Interviewer: What is the target?

Designer: A tetratricopeptide repeat protein from Actinomadura, possibly just one domain of it. The site is a largely helical surface, rich in acidic side chains with hydrophobic and aromatic patches among them.

Interviewer: The target's sequence is MTHVTEDDLDDLEFDTLRTGDHISAARRLTELAESVSGGVSRANVLLRAGEQWQHAGDHARAAELYRRAMEDGGETYGDPRAYLADALFELGRGDEARALVDQIRADKPRDPEVYRAVAEVLYAQGDATGAHEWAHQRRRRRPGTPRPRRGNRHGRRPRRGPRS

The starting design, a 76-residue minibinder, is MLERIHFWLARRIRAFRERRYGPDSPEYQEPARRVNRKWDEILDILRLGVPDPERKKYELVMELVDLMEALRRARR

The predicted pose of the binder on its target:
């Protein structure tokens, strides 16, 4: 059983900026997700692996990991639907990506990271107006309000129910 | 794409500080505002255009790299 911390993940991923080897990081993160024993959320490790696949340009593998994160239902930083929409746009599946963005919008999420993630997706597609509109709305969350529990409050509730 | 790296780094930095200090602490809030300003600069490159946009994105990425290195060292 592997005990992994968020700091361990940060170190693994930060090294890719020096090496350029996003594929090895993605594979390692996928292995860690399968043996996670505590300290980190499996769903979040899957998202981070998908991000490294996207850095490597493999959007299909990224999408697979983002779907696995959604199915896991654990706590995530941000909303897995935004990550999946990102990969789907890159795969030419824009209608499916836009449906996910619409789901996020309908949920009226309180976490500003969700709004940033959608803005980033639209930016990557060259939609400056959409990106700006989503970025502007991220400020509707009131300062000082206790944050919603992460991973199980981003948009739709995970099928696994609340965490933490 | 440099903007994707920038977005990822900004997210890692915000997550790092939130985890260590909590979302309402000044140690999280002030660096988060700084990161948000850099994030807004990336959006402005697309919306407004700038000379040599890839160079500007690179500079913004390197600022976040330096910040993350400092945070990791302080972690021990």
């Amino acid at each position: 059983m592997t005990h992994v911390t968020e700091d361990d993940l940060d170190d693994l991923e930060f090294d890719t900026l020096r090496t350029g080897d996003h594929i090895s990081a993605a594979r390692r993160l996928t292995e860690l997700a399968e043996s996670v024993s505590g300290g980190v959320s499996r769903a979040n490790v899957l998202l981070r692996a998908g991000e490294q696949w996207q850095h490597a340009g493999d959007h299909a593998r990224a999408a697979e990991l983002y779907r696995r994160a959604m199915e896991d239902g654990g706590e995530t930083y941000g909303d897995p639907r935004a990550y999946l929409a990102d990969a789907l746009f890159e795969l030419g599946r824009g209608d499916e990506a836009r449906a996910l963005v619409d789901q996020i919008r309908a949920d009226k999420p309180r976490d500003p990271e969700v709004y940033r993630a959608v803005a980033e997706v639209l930016y990557a597609q060259g939609d400056a107006t959409g990106a700006h509109e989503w970025a502007h709305q991220r400020r509707r969350r009131r300062p000082g309000t206790p944050r919603p529990r992460r991973g199980n409050r981003h948009g739709r509730r995970p099928r696994r129910g609340p965490r933490s | 794409m440099l903007e994707r790296i920038h977005f990822w780094l900004a997210r890692r930095i915000r997550a790092f500080r939130e985890r260590r200090y909590g979302p309402d602490s000044p140690e999280y809030q002030e660096p988060a505002r700084r990161v948000n300003r850099k994030w807004d600069e990336i959006l402005d490159i697309l919306r407004l255009g700038v000379p040599d946009p890839e160079r500007k994105k690179y500079e913004l990425v390197m600022e976040l790299v330096d910040l993350m290195e400092a945070l990791r060292r302080a972690r021990r």

Where do the answers come from?

Designer: Every structure and every effect on binding here is computed, not measured. Each variant is made from the template, meaning the best design so far, and compared with it.

Interviewer: Do the binder swaps phenylalanine 7 to glutamine and glutamate 18 to glutamine gain affinity?

Designer: No, predicted affinity falls sharply. In the template, Phe7 rests against the target's Glu120 and Glu18 pairs with its Arg147. The variant cannot be placed reliably, and neither swap can be singled out.

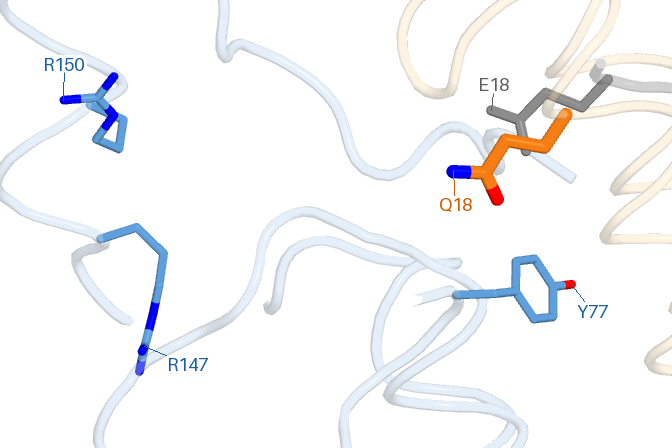
Glutamate 18 to glutamine near the target's Tyr77, Arg147 and Arg150, with the old side chain gray, the new one orange and target residues blue. Here and below, any dashes link polar atoms that lie close in one sampled model; only those that persist from model to model count as bonds in the text.

Interviewer: Would you label arginine 75 to serine a gain, a loss or neutral?

Designer: Neutral in the prediction, so the template stays. Arg75 forms salt bridges with the target's Asp7 and Asp11, while serine holds no lasting contact. Those bridges, made from a loop, seem dispensable.

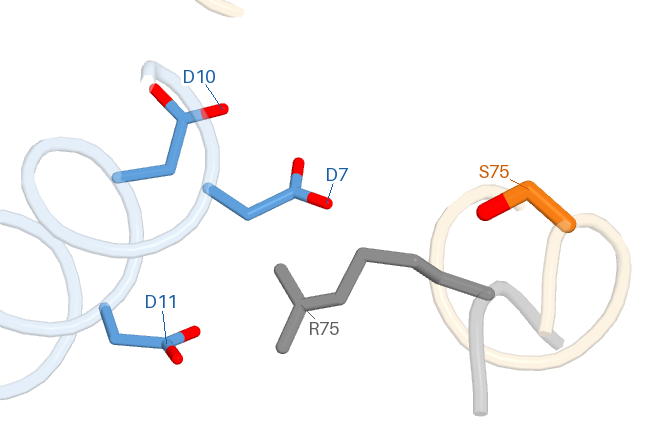
Arginine 75 to serine, with the target's Asp7, Asp10 and Asp11.

Interviewer: Is binding worse or better with arginine 11 to methionine plus arginine 72 to lysine?

Designer: Predicted to be much worse, with no trustworthy arrangement of the complex. Arg11 bridges the target's Glu51 and Glu120, lies against Tyr77 and hydrogen bonds to Tyr83. Arg72 pairs with the target's Asp11. Lysine keeps a charge and methionine doesn't, so position 11 is the likelier cause, though that is an inference.

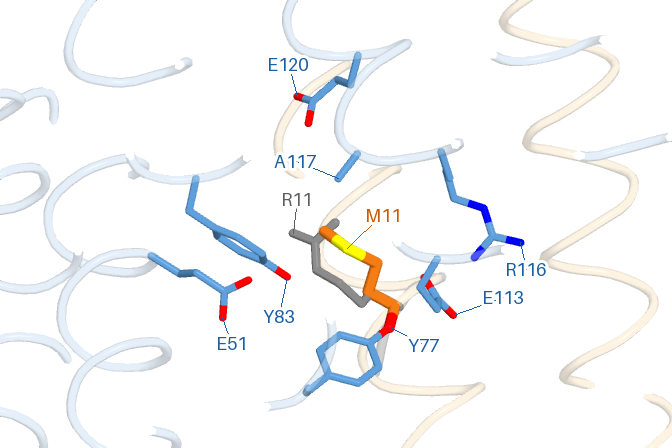
Arginine 11 to methionine, with target residues including Glu51, Tyr77, Tyr83 and Glu120.

Interviewer: How would phenylalanine 7 to isoleucine, with aspartate 24 to asparagine, change the interaction?

Designer: It is expected to weaken it greatly. Ile7 still touches the target's Glu120, and Asp24 only grazed its Gly144. However, the binder's Trp39 loses its hydrogen bond to Glu120. A branched side chain may fit less well than a flat ring, but both swaps remain suspects.

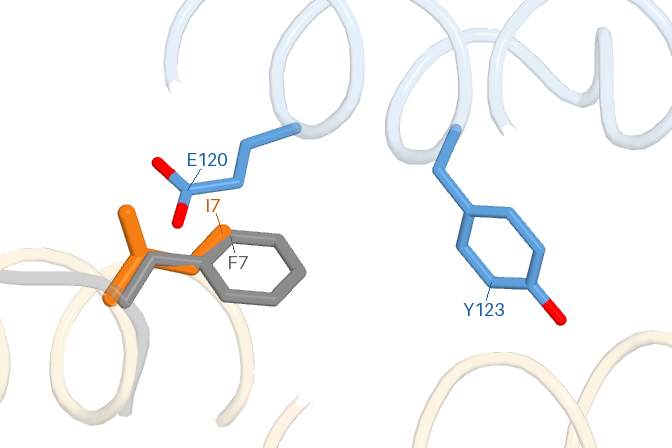
Phenylalanine 7 to isoleucine, with the target's Glu120 and Tyr123.

Interviewer: Are glutamate 3 to glutamine and arginine 11 to glutamate likely to hurt?

Designer: Yes, severely, and the model finds no convincing placement. Glu3 has no regular partner, whereas the swap at 11 would put a negative charge between the target's Glu51 and Glu120. Repulsion is a plausible explanation.

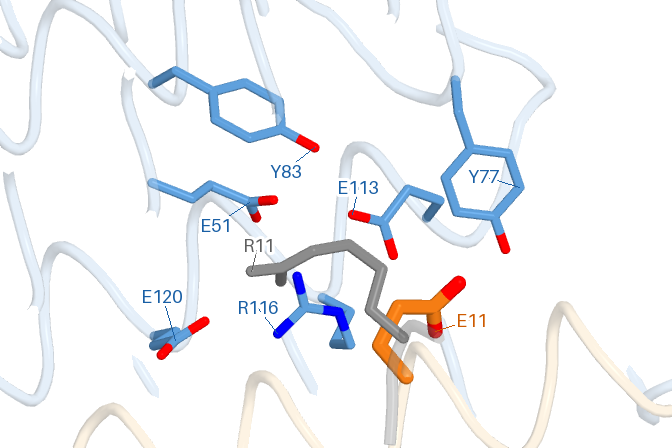
Arginine 11 to glutamate, with target residues including Glu51, Tyr77 and Glu120.

Interviewer: Does phenylalanine 7 to asparagine, alone, weaken or strengthen binding?

Designer: It weakens predicted binding. Asparagine still meets the target's Glu120, so merely touching it isn't enough. The ring's broad surface probably matters, which also fits the glutamine and isoleucine variants.

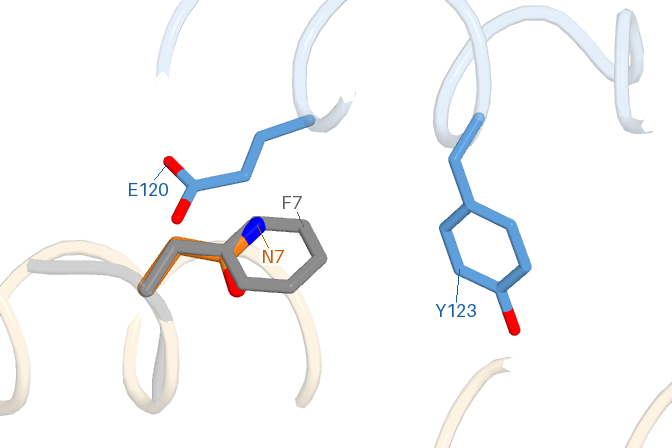
Phenylalanine 7 to asparagine, with the target's Glu120 and Tyr123.

Interviewer: Is arginine 75 to methionine a gain-of-affinity swap?

Designer: No, computed affinity drops steeply. The bridges to the target's Asp7 and Asp11 go, but serine gave those up harmlessly. Farther away, the binder's Arg14 and Trp39 come off the target's Arg116, and Trp39 stops hydrogen bonding to Glu120. The local contacts don't explain why.

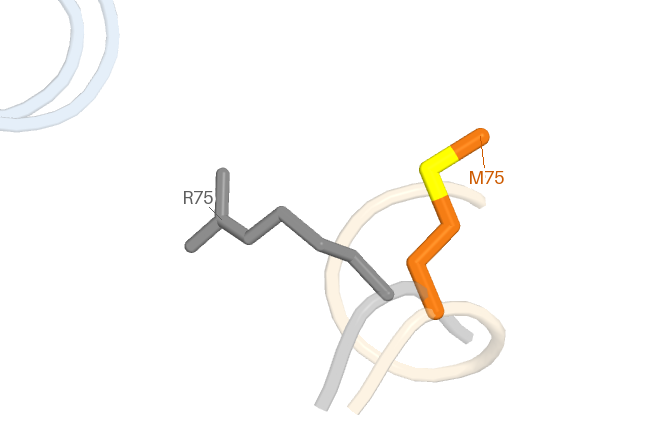
Arginine 75 to methionine, with the old binder laid onto the new pose and no target residue near enough to draw.

Interviewer: Gain, loss or neutral for arginine 4 to histidine?

Designer: A large predicted loss. Arg4 lies against the target's His55 and forms salt bridges with Asp86 and Glu90. Histidine keeps only a hydrogen bond to Asp86. Shorter and mostly uncharged, it is presumably a poor match for that acidic pair.

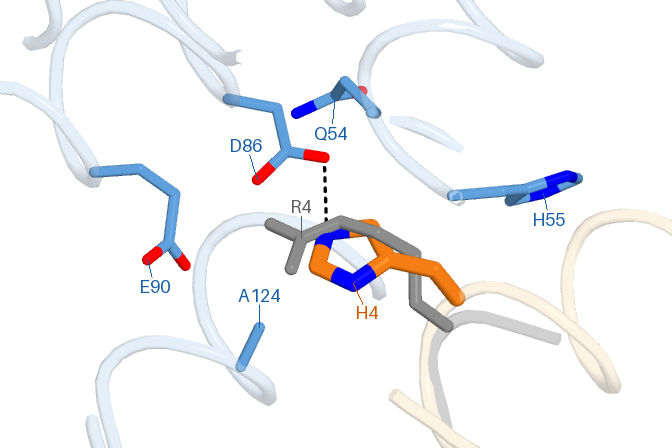
Arginine 4 to histidine, with target residues including His55, Asp86 and Glu90.

Interviewer: Is binding worse or better with leucine 43 to lysine and glutamate 69 to leucine?

Designer: Far worse, as modelled. Leu43 sits against the target's Tyr123, and lysine abandons that contact. Leu69 touches the target's Phe14, as the glutamate did. The binder also shifts, so the lost hydrophobic contact is only one possible cause.

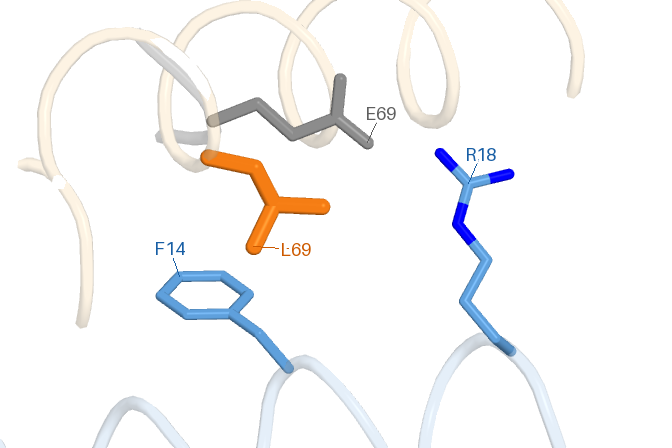
Glutamate 69 to leucine, with the target's Phe14 and Arg18.

Interviewer: How would arginine 12 to alanine change the interaction?

Designer: The prediction is a drastic weakening, with no dependable binding position. Arg12 lies against the target's Arg48, so removing a like charge might look helpful. But the target's Asp10 and Glu13 are nearby too, and a long positive side chain may suit the neighborhood overall.

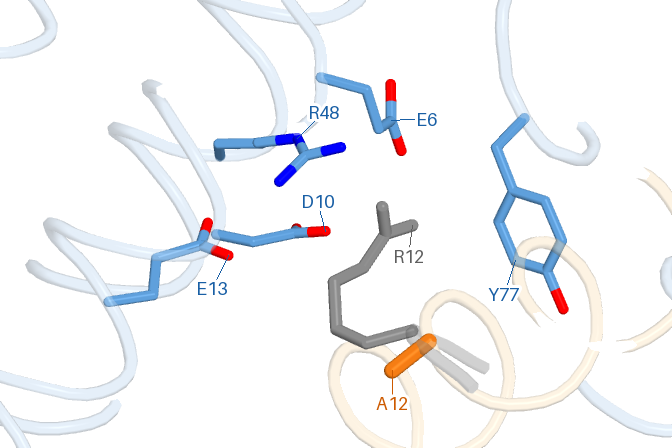
Arginine 12 to alanine, with target residues including Asp10, Glu13 and Arg48.

Interviewer: Is arginine 11 to glycine, with arginine 14 to glutamine, likely to hurt?

Designer: Yes, badly, in the model, which cannot settle on a complex. The swaps remove Arg11's bridges to the target's Glu51 and Glu120, and Arg14's to Glu113. Glycine can also destabilize a helix. Every variant lacking Arg11 has fared poorly, though each carries a second swap.

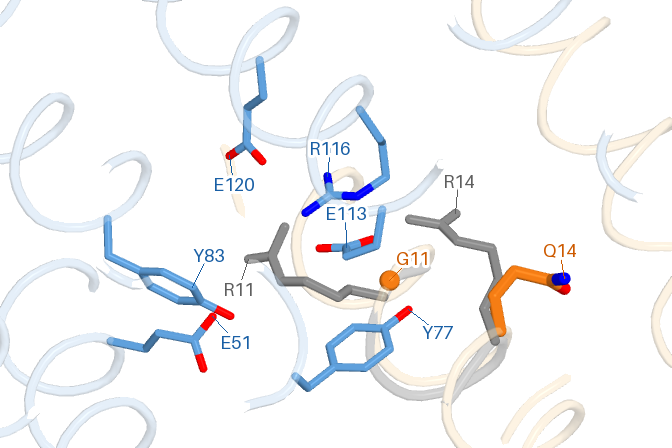
Arginine 11 to glycine and arginine 14 to glutamine, with target residues including Glu51, Glu113 and Glu120.

Interviewer: Do aspartate 24 to glutamate and glutamate 69 to valine weaken or strengthen binding?

Designer: They weaken it considerably in the prediction. Position 24 hardly engages the target either way. Val69 loses the glutamate's contact with the target's Phe14, and the binder's Leu9 leaves the target's Leu17. That hydrophobic patch may be loosened, though neither swap is isolated.

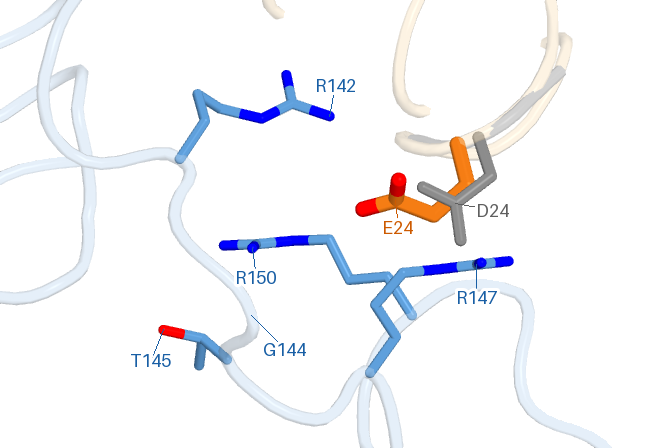
Aspartate 24 to glutamate, with target residues including Arg142, Gly144 and Arg147.

Interviewer: Does isoleucine 42 to phenylalanine gain affinity?

Designer: Yes, predicted affinity improves, and this becomes the template. Ile42 has no consistent target contact, while Phe42 settles against the target's Tyr123, with a backbone hydrogen bond too. The larger ring apparently reaches surface that isoleucine cannot. The binder's Glu18 loses its bridge to the target's Arg147, so that pairing seems inessential.

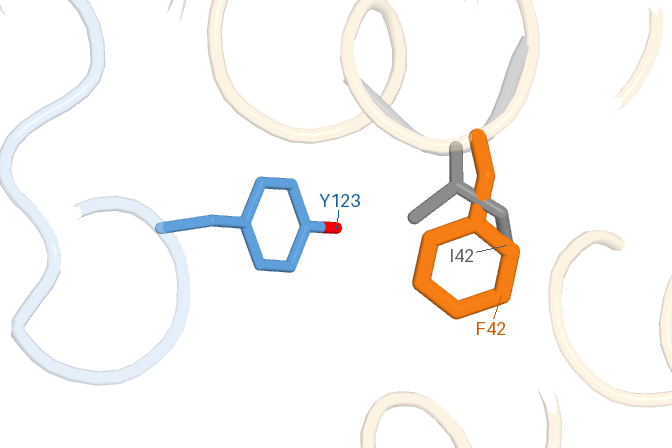
Isoleucine 42 to phenylalanine, with the target's Tyr123.

Interviewer: Gain, loss or neutral for tryptophan 8 to phenylalanine with proline 23 to arginine?

Designer: A predicted gain, and both swaps enter the template. Phe8 gives up tryptophan's hydrogen bond to the target's Glu13 but still nestles against Glu13, Leu17 and His55. Arg23 pairs with the target's Asp111, where proline had no partner. The binder's Arg12 also gains bridges to the target's Glu13 and Glu51. Better charge matching may be the reason, but the credit can't be divided.

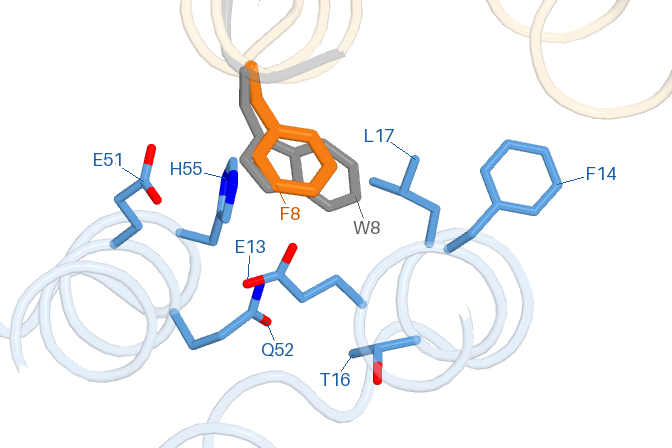
Tryptophan 8 to phenylalanine, with target residues including Glu13, Leu17 and His55.

Interviewer: Is binding worse or better with phenylalanine 42 to leucine and leucine 43 to glutamine?

Designer: Worse, by the prediction. Gln43 stays against the target's Tyr123 and adds a hydrogen bond, but Leu42 loses hold of that tyrosine. This fits a need for a ring at 42, although the glutamine may contribute.

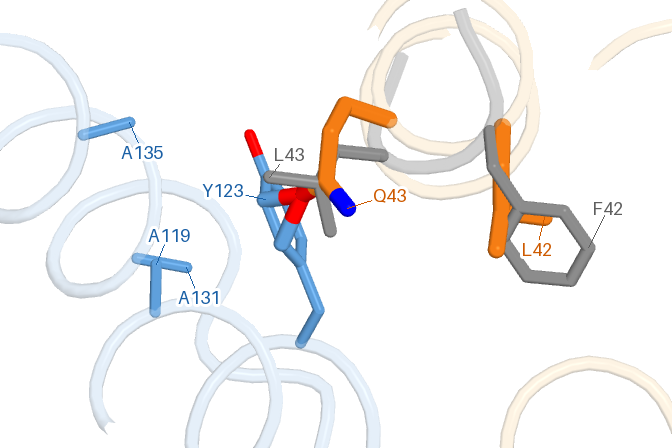
Phenylalanine 42 to leucine and leucine 43 to glutamine, with the target's Ala119, Tyr123, Ala131 and Ala135.

Interviewer: How would arginine 12 to isoleucine and valine 65 to leucine change the interaction?

Designer: They are predicted to weaken it heavily, leaving the binder's placement uncertain. Val65 touches the target's Phe14, and leucine is a modest change. Isoleucine cannot make Arg12's bridges to the target's Glu13 and Glu51. Given the alanine result, position 12 is the stronger suspect.

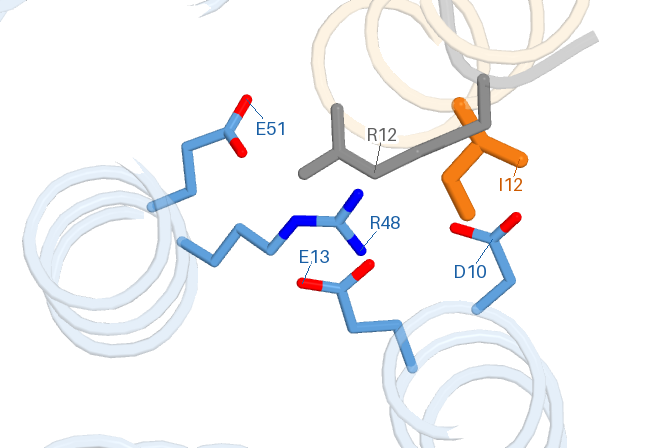
Arginine 12 to isoleucine, with the target's Asp10, Glu13, Arg48 and Glu51.

Interviewer: Are arginine 19 to lysine and phenylalanine 42 to tyrosine likely to hurt?

Designer: Yes, the model says they do. Tyr42 keeps the phenylalanine's contacts with the target's Tyr123. Lys19, despite its charge, loses arginine's bridges to the target's Asp7 and Asp10, and the binder moves. Arginine's longer reach and forked tip may matter, though the tyrosine isn't cleared.

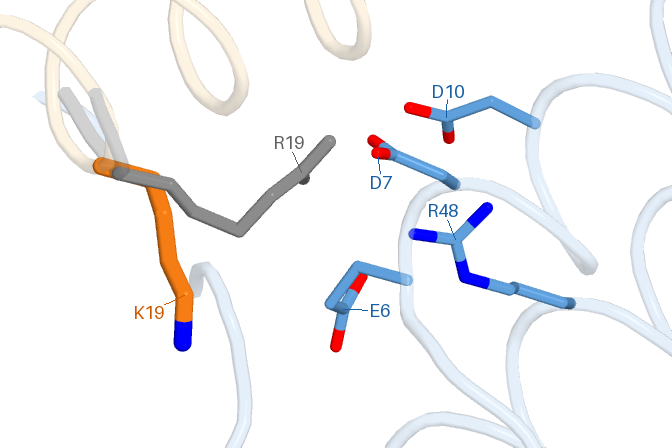
Arginine 19 to lysine, with the target's Glu6, Asp7, Asp10 and Arg48.

Interviewer: Do arginine 47 to tyrosine and arginine 75 to methionine weaken or strengthen binding?

Designer: Neither; predicted binding is about steady, and the template stays. Tyr47 loses a hydrogen bond to the target's His132 but leans on it and on Ala128. Met75 touches the target's Asp7 without arginine's bridge to Asp11. Methionine was costly earlier, so its effect seems to depend on the rest of the binder.

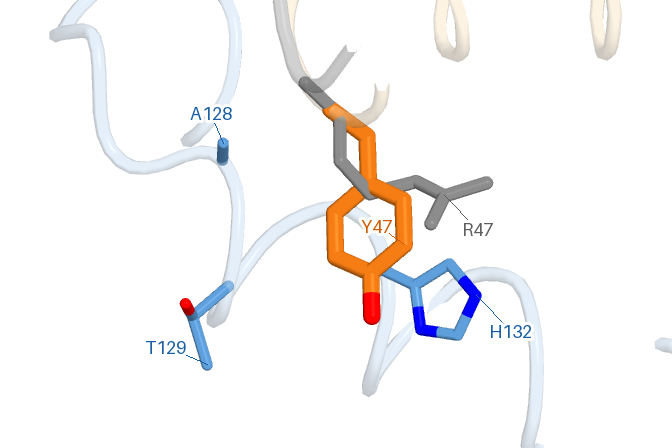
Arginine 47 to tyrosine, with the target's Ala128, Thr129 and His132.

Interviewer: Do phenylalanine 16 to arginine and leucine 46 to glutamate gain affinity?

Designer: Yes, computed affinity improves, and both are kept. Phe16 only brushes the target's Asp7 and Asp10, whereas Arg16 lies against Asp7 and bridges Asp10 and Asp11. Glu46 gives up leucine's contacts with the target's Gly126 and Ala128 but adds a hydrogen bond to Tyr123, as does the binder's Lys57. Leu43 leaves that tyrosine, and Phe42 keeps its packing without the backbone bond. Either swap could drive the gain.

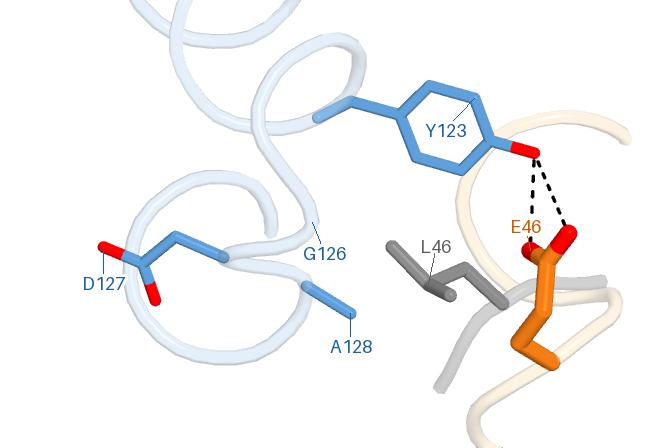
Leucine 46 to glutamate, with the target's Tyr123, Gly126, Asp127 and Ala128.

Interviewer: Which design comes out best overall?

Designer: That last variant, with a confidently modelled interface and far better predicted binding than the start. It carries Phe8, Arg16, Arg23, Phe42 and Glu46, and reads MLERIHFFLARRIRARRERRYGRDSPEYQEPARRVNRKWDEFLDIERLGVPDPERKKYELVMELVDLMEALRRARR

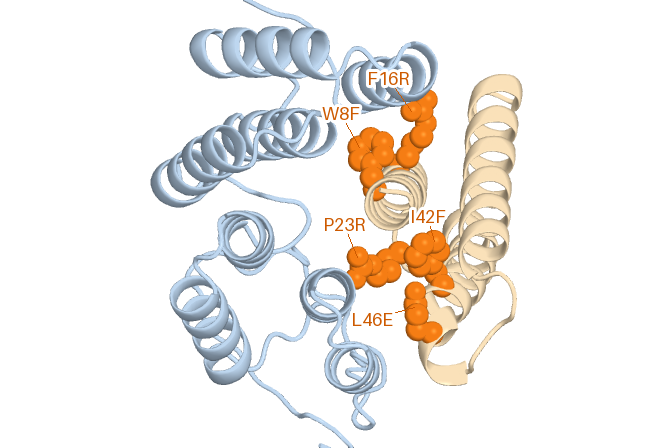
The final complex, with the target pale blue, the binder pale orange and side chains that differ from the start as orange spheres.

Interviewer: So what does this target want from a binder?

Designer: The predictions favor a first helix lined with arginines facing the target's acids. Arg4 meets Asp86 and Glu90, Arg11 meets Glu51 and Glu120, and Arg12 meets Asp10, Glu13 and Glu51. Arg16 and Arg19 cover the acidic stretch around Asp7 and Asp10, while Arg23, in the following loop, reaches Asp111. Single swaps support positions 4 and 12 most directly.

They also favor rings at binder positions 7 and 42, against the target's Tyr123, with Glu46 and Lys57 supplying hydrogen bonds to it. The binder's Phe8 and Leu9 cover the target's Leu17, its Trp39 lies across Arg116 and Glu120, and its third helix rests on Phe14.

They argue against shortening, neutralizing or reversing the first helix's interface arginines, and against replacing the rings at 7 and 42 with smaller side chains. Lysine is no assured substitute for arginine, and an arginine near a like charge may be worth keeping when acids surround it.